Mutating a minibinder against a bacterial lipoyl-binding domain-containing protein

The target was a bacterial lipoyl-binding domain-containing protein, possibly a single domain of it, with this sequence: MEEKKDLVEFVLEDSKYLTKLTTKYHRRRKYQPTDLTKLRAFIPGVIQKIYVNPGDEVKKGQPLLVLEAMKMKNDVFSPVNAKIKSILVKPGEVVAKDQVLIEFDLID

The starting design was a minibinder of 68 residues: SNMTMTYKEMRAFKKWLEKNIPDADDLIEELEDWLEEGGDDDEEVPFEDFGVPYTMVETFFKNFKAAQ

Backbone model:
């Protein structure tokens, strides 16, 4: 069992095994987002600028805000075509990894 | 359109992330997994295939390329 990189759960009728798949098995799993209506911070950082307002329509790939980490300013792009439902952060705010930044109302 | 990166780019990108954005550990792990599988330097992998949000890959890869 290779535990350091990948963990998967195998369940048998009488017992439960936790094994680590090889790298090849890990590559077969594509990202499946759990909630497309929320934009979350990919890393901890500081919100430097917000380009959009609630009610704005945005397209996939449109920049929404700037997240600064380790002196690097990162444009964060919309993952969806949507209307901005709410913006839960402000310029200057420190955010944690996975913190919700923006909520969307999906269109089309 | 859908962006891709080559295995050569993945190796450089992973090293750059480890140095500059070590908190991107889920993407770093995905890159390591692809690189352990191996492939020709010019073989391309779509951004969708890295098991993290496409916009995360796009955001950090663009910053990586701008820093070169």
């Amino acid at each position: 069992m290779e535990e350091k990189k990948d963990l998967v759960e195998f369940v048998l009728e009488d017992s439960k095994y936790l094994t680590k798949l090889t790298t090849k098995y890990h590559r077969r799993r594509k990202y499946q987002p759990t909630d497309l209506t929320k934009l979350r911070a990919f890393i901890p950082g500081v919100i430097q600028k917000i380009y959009v307002n609630p009610g704005d329509e945005v397209k996939k790939g449109q920049p929404l805000l700037v997240l600064e980490a380790m002196k690097m300013k990162n444009d964060v792009f919309s993952p969806v075509n949507a209307k901005i439902k709410s913006i839960l952060v402000k310029p200057g705010e420190v955010v944690a990894k996975d913190q919700v930044l923006i909520e969307f109302d999906l269109i089309d | 359109s859908n962006m891709t990166m080559t295995y050569k780019e993945m190796r450089a990108f992973k090293k750059w992330l480890e140095k500059n954005i070590p908190d991107a550990d889920d993407l770093i792990e995905e890159l390591e997994d692809w690189l352990e599988e191996g492939g020709d330097d010019d073989e391309e992998v779509p951004f969708e295939d890295f098991g993290v949000p496409y916009t995360m890959v796009e955001t950090f890869f663009k910053n990586f390329k701008a820093a070169q």

Every structure and every statement about binding here came from computational prediction, not measurement. In the model, the starting design had no reliable way of sitting on the target. Each mutant was made from the best design so far, called the incumbent, and compared with it. All mutations were in the binder.

1. D23L+D33P was predicted to leave binding about the same. The mutations removed two negative charges, putting leucine in a loop and proline in helix 2. Neither the starting design nor the mutant could be placed on the target with confidence, so there were no contacts to compare, and the tie said little about what these positions tolerate. The starting design remained the incumbent.

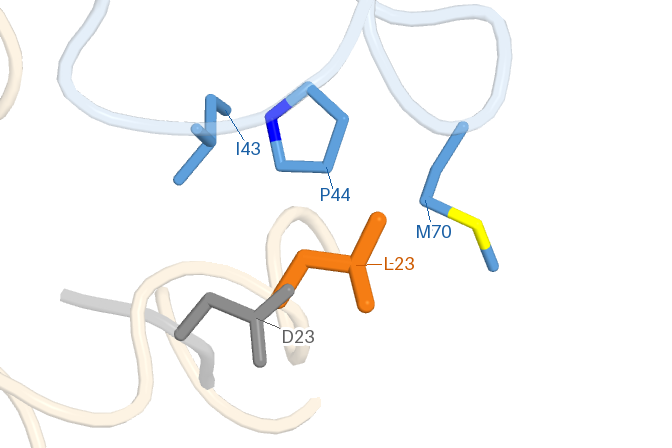
D23L near target Ile43, Pro44 and Met70, with the old side chain in gray, the new one in orange and target residues in blue. In every panel, a dashed line is a polar contact in that particular model; the text follows the consensus of the predictions, so the two can differ.

2. Y54W, in helix 3, was predicted to boost binding. The binder now took up a defined position, with Trp54 grazing Lys60 and Gly61 in a target loop. Tryptophan offers a broader aromatic surface than tyrosine, which may have helped the helix settle, although so light a contact did not fully explain the gain. This mutant became the incumbent.

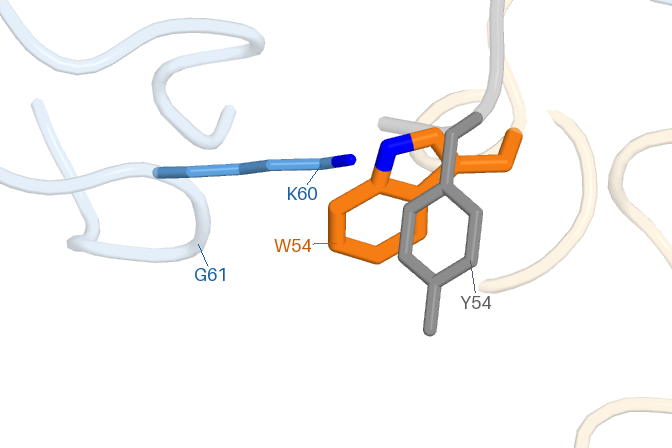
Y54W beside target Lys60 and Gly61.

3. For N20I+P53Y, the predicted effect was strongly negative. In the incumbent, Asn20 of helix 1 had brushed target Met70 and Met72, while Pro53, in the loop before helix 3, had rested against target Tyr31 and Phe42. The mutant had no dependable placement. Proline stiffens a loop and fits well against aromatic rings, so its loss was a plausible cause, but the two mutations were not tested separately. Both were discarded.

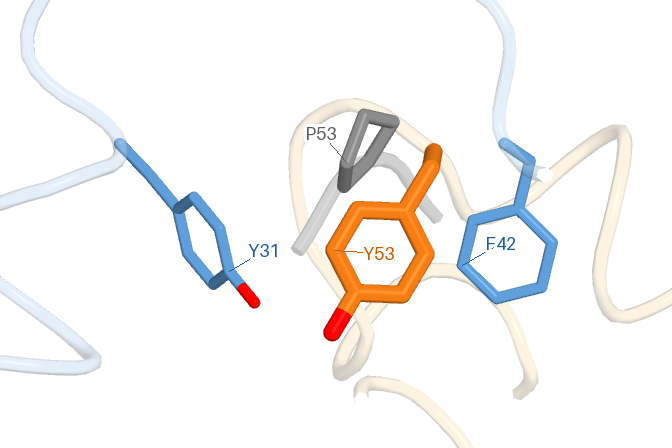
P53Y with target Tyr31 and Phe42.

4. I21M+D33A was predicted to be very helpful. In the loop after helix 1, Ile21 had lain against target Ile43 and Met72, whereas Met21 reached Ala69, Met70 and Met72. Its longer, flexible side chain may have suited this nonpolar patch better. In helix 2, Asp33 had skimmed target Arg27, and Ala33 made no lasting contact. Elsewhere, binder Glu37 met target Thr23, binder Glu48 formed a salt bridge with target Lys60, and the backbones of binder Phe50 and target Tyr31 became hydrogen-bonded. Binder Asp23 lost its packing against target Ile43 and Pro44, as did binder Pro53 against target Phe42. Neither mutation could be credited alone, and both were carried forward.

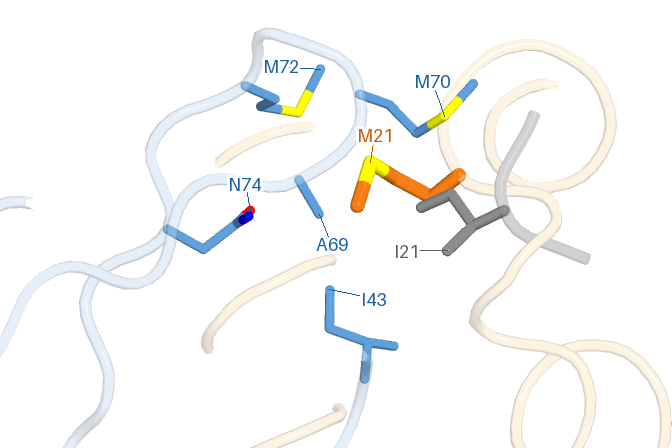
I21M among target Ile43, Ala69, Met70, Met72 and Asn74.

5. L35I+E58L had a positive predicted effect. Position 35, in helix 2, made no consistent target contact before or after. Position 58, in helix 3, leaned on target Phe77 as either residue, but leucine gave that ring a nonpolar neighbor in place of a charged one. This was a reasonable explanation, though Ile35 might have contributed through the binder's own fold. Binder Pro53 regained target Phe42, while binder Glu37 left target Thr23. The mutant became the new incumbent.

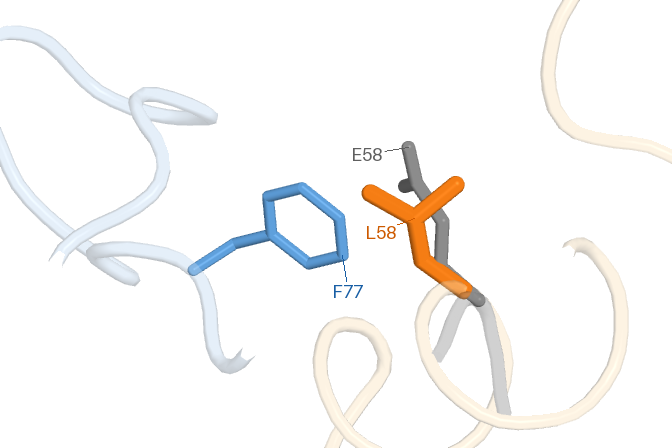
E58L next to target Phe77.

6. M21F was predicted to diminish binding sharply. In the incumbent, Met21 touched target Ile43, Ala69, Met70 and Met72. Phe21 kept these partners and added Asn74, and a backbone hydrogen bond linked binder Asp23 to target Lys97. Helix 3, however, lost the packing of Phe60 against target Asn74 and of Asn63 against target Met72. The rigid ring probably crowded a patch that the loop shared with this helix, gaining contact at its neighbors' expense. Met21 was retained.

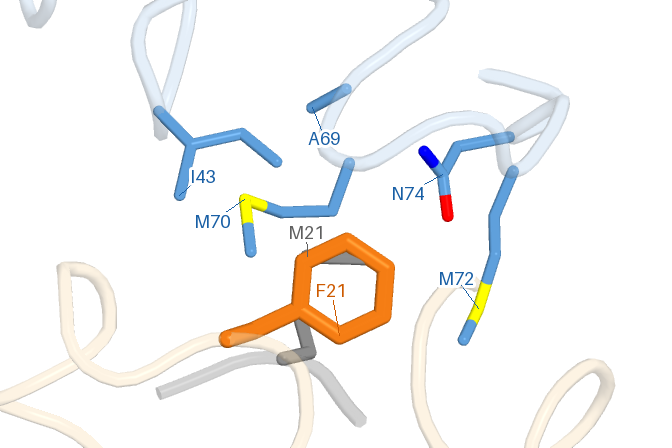
M21F among target Ile43, Ala69, Met70, Met72 and Asn74.

7. A24R+N63D was predicted to be very harmful. Asn63, in helix 3, had hydrogen-bonded to target Asn74 and the backbone of target Lys73. Asp63 kept only the packing against target Met72, perhaps because aspartate lacks asparagine's hydrogen-bond donor. In the loop, Ala24 had lightly touched target Ile43, while Arg24 found no stable partner. Binder Trp54 gained packing against target Gly61, but binder Met21, Asp26 and Phe60 lost their respective contacts with target Ala69, Lys97 and Asn74. Either mutation could have contributed, and neither was kept.

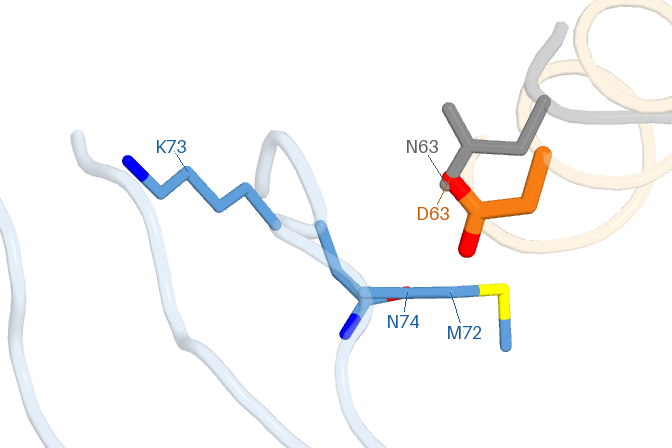
N63D with target Met72, Lys73 and Asn74.

8. The predicted effect of P53E+M56G was large and negative. The binder's loop residue Pro53 had contacted target Tyr31 and Phe42, and Met56 of helix 3 had also covered Phe42. The mutant could not be positioned reliably. A charge at one site and no side chain at the other likely deprived these rings of nonpolar partners, and glycine may also have loosened the helix. The incumbent stood.

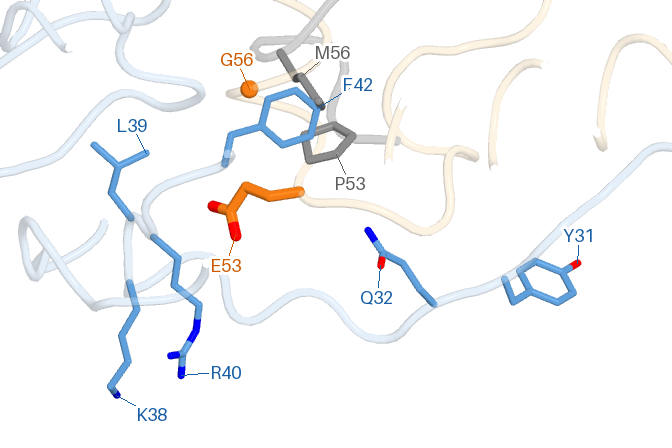
P53E+M56G near target Tyr31, Phe42 and neighboring residues.

9. M21I+L58A was predicted to diminish binding greatly. Restoring isoleucine to the loop preserved contact with target Ile43 and Met72 but gave up Ala69 and Met70. Ala58 still touched target Phe77, though with a smaller side chain. Binder Lys62 left Phe77 for a salt bridge with target Asp75, and binder Asn20 settled against target Met72. Thinner coverage of the two nonpolar patches may have outweighed those additions, with each mutation's share unknown. Both were rejected.

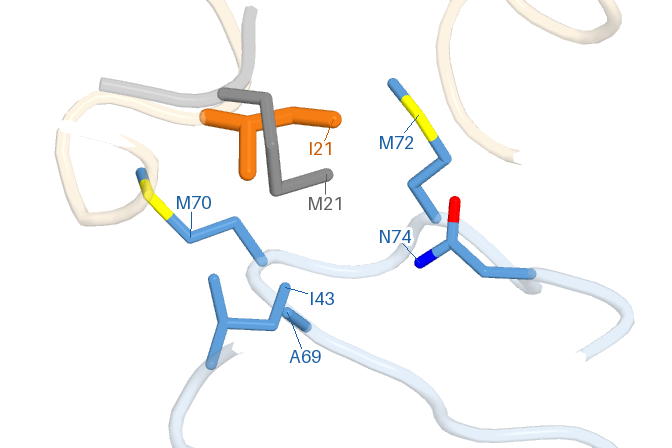
M21I among target Ile43, Ala69, Met70, Met72 and Asn74.

10. T59H+F60Q, a pair in helix 3, was predicted to be highly harmful. Thr59 had sat against target Asn74 and hydrogen-bonded to the backbone of target Asp75, while Phe60 had nestled against target Phe42, Ile43 and Asn74. No trustworthy arrangement of the complex remained. Histidine may have been too bulky to replace threonine beside the target strand, and glutamine too polar to replace the ring. The incumbent was unchanged.

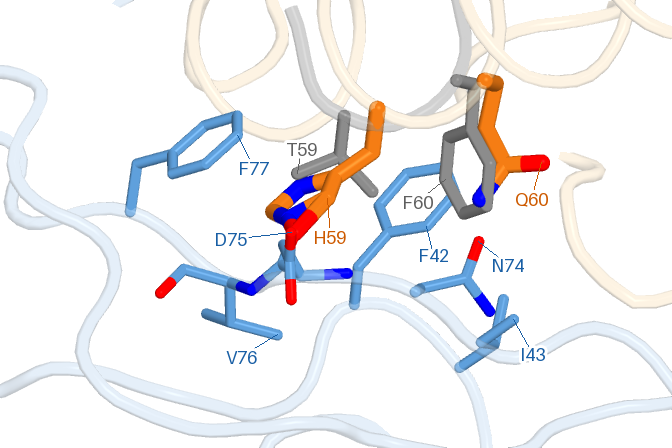
T59H+F60Q with target Phe42, Ile43, Asn74, Asp75, Val76 and Phe77.

11. With T4S+L58P, the predicted effect was severely negative. Thr4, in the binder's first strand, had made no regular target contact, whereas Leu58 had lain against target Phe77. The model no longer gave a clear docking position. Proline lacks the backbone hydrogen that a helix needs for its internal bonds, so distortion of helix 3 was the likelier cause, though T4S was not ruled out. Neither mutation went forward.

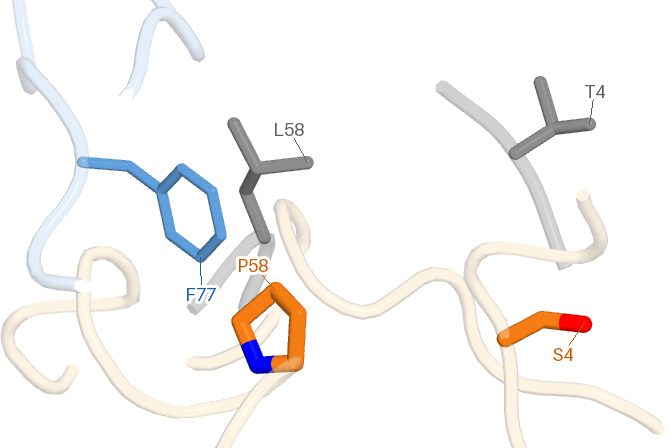
T4S+L58P, shown with target Phe77.

12. Y7L+L58R was predicted to be harmful. Tyr7, in helix 1, had just reached target Arg27, and Leu7 held no steady contact. Arg58 stayed against target Phe77 and added a hydrogen bond to the backbone of target Gly61. As in the mutant containing Ala58, binder Lys62 traded Phe77 for a salt bridge with target Asp75. The new polar bonds may not have made up for poorer nonpolar cover of Phe77, or the loss of Tyr7 may have mattered. The incumbent stayed.

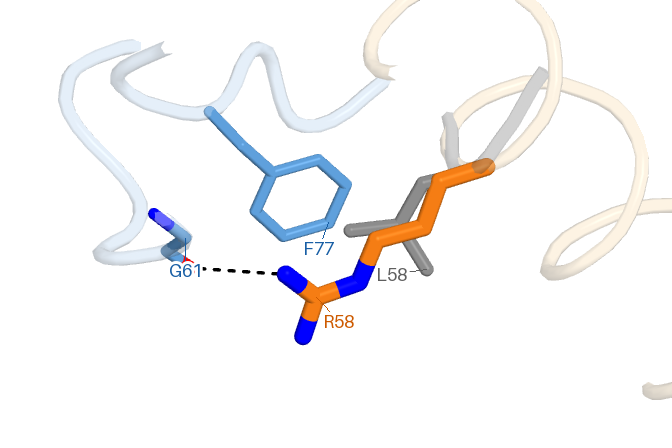
L58R beside target Gly61 and Phe77.

13. F60L was predicted to diminish binding by a wide margin. Where Phe60 of helix 3 had pressed against target Phe42, Ile43 and Asn74, Leu60 only grazed the latter two. Binder Asn63 also lost its packing against target Met72. Because this mutation stood alone, it suggested that being hydrophobic was not enough here: the site seemed to need the reach and flat face of the ring. Phe60 was kept.

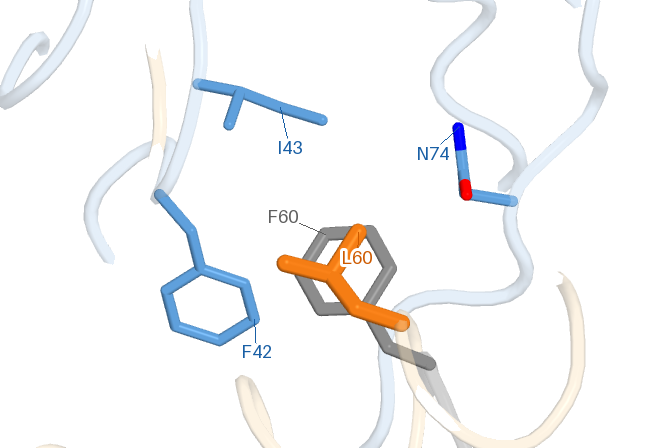
F60L with target Phe42, Ile43 and Asn74.

14. E30Q+P53W had a strongly negative predicted effect. Glu30, in helix 2, had lacked a persistent target partner, while Pro53 had fitted against target Tyr31 and Phe42. The mutant's position on the target was uncertain, as had happened with tyrosine or glutamate at 53. That pattern pointed to a need for proline's compact, rigid shape, although each replacement came with a second mutation. The mutant was set aside.

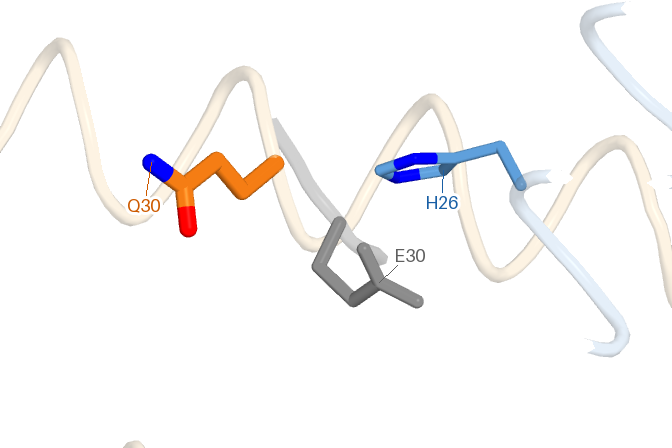
E30Q near target His26, with the mutant laid onto the incumbent's pose.

15. D23K+F50D, affecting two loops, was predicted to be very harmful. Asp23 had contacted target Ile43, and Lys23 lay against Pro44 instead. Phe50 had shared a backbone hydrogen bond with target Tyr31, but Asp50 only skimmed the stretch from Arg28 to Tyr31. The binder shifted: its Trp34 moved from target Arg27 to Arg28, which also formed a salt bridge with binder Glu30. The phenylalanine side chain may have held the loop in shape for the backbone bond, though Lys23 could also have driven the shift. Neither mutation was adopted.

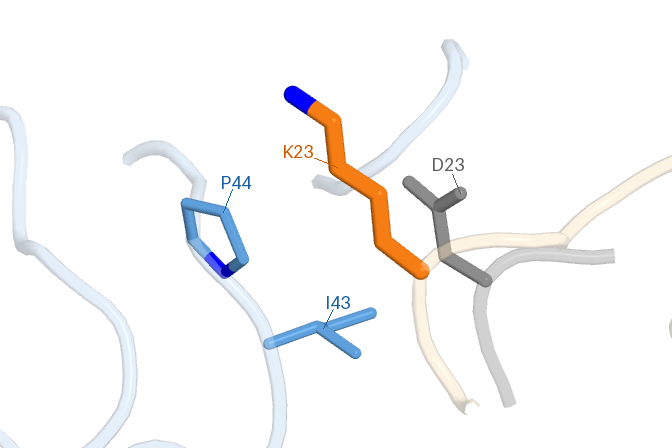
D23K beside target Ile43 and Pro44.

16. A24M+E30Q was predicted to diminish binding severely. Ala24 had made only glancing contact with target Ile43, and Glu30 had no stable target contact, yet the mutant lacked a credible placement. The contacts did not explain this. Both larger residues tried at 24, and both uses of E30Q, had appeared in much poorer double mutants, so either could have been responsible. The incumbent was retained.

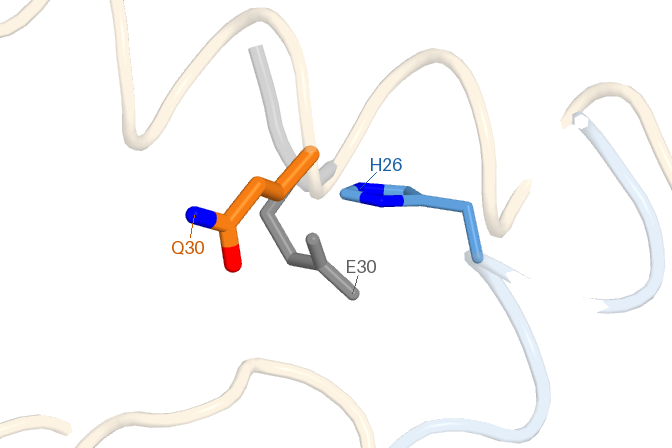
E30Q near target His26, with this mutant superimposed on the incumbent's pose.

The best design overall was mutant 5, which carried I21M+D33A+L35I+Y54W+E58L. It had a confidently modelled interface and was predicted to bind far better than the starting design. Its sequence was: SNMTMTYKEMRAFKKWLEKNMPDADDLIEELEAWIEEGGDDDEEVPFEDFGVPWTMVLTFFKNFKAAQ

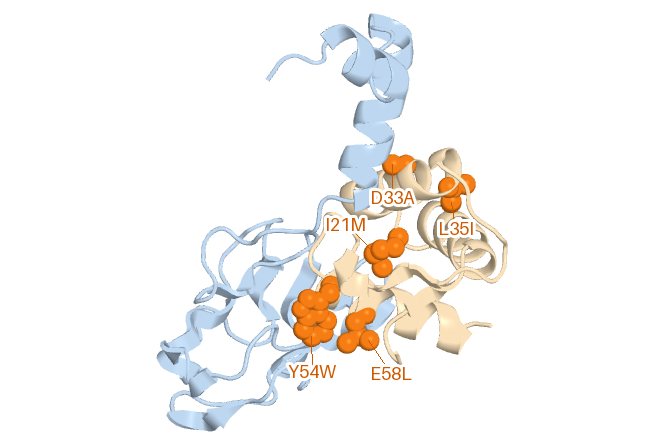
The whole final complex, with the target in pale blue, the binder in pale orange and side chains that differ from the start as orange spheres.

The predictions favored a binder that laid helix 3 along the target strand from Met72 to Phe77 and covered the nonpolar patches around it. On the binder, this meant flexible Met21 against target Ile43, Ala69, Met70 and Met72, aromatic Phe60 against target Phe42 and Ile43, and broad Trp54 against target Lys60 and Pro79. With evidence only from paired mutations, they also favored nonpolar Leu58 on target Phe77, compact Pro53 and hydrophobic Met56 on target Phe42, and small, neutral Thr59 and Asn63 for hydrogen bonds to the strand. Around this core, binder Phe50 made a backbone hydrogen bond with target Tyr31, and acidic binder residues formed salt bridges that were never tested by mutation: Asp25 and Asp26 with target Lys97, Glu37 with target Lys24 and Arg27, and Asp49 with target Lys30.

The predictions most clearly disfavored phenylalanine at binder position 21 and leucine at 60. They also went against mutants that replaced Pro53, enlarged Ala24, put proline or glycine in helix 3, or placed aspartate at 50 or 63. Extra hydrogen bonds or salt bridges did not rescue mutants that gave up core packing, so the favored approach was to preserve that packing first.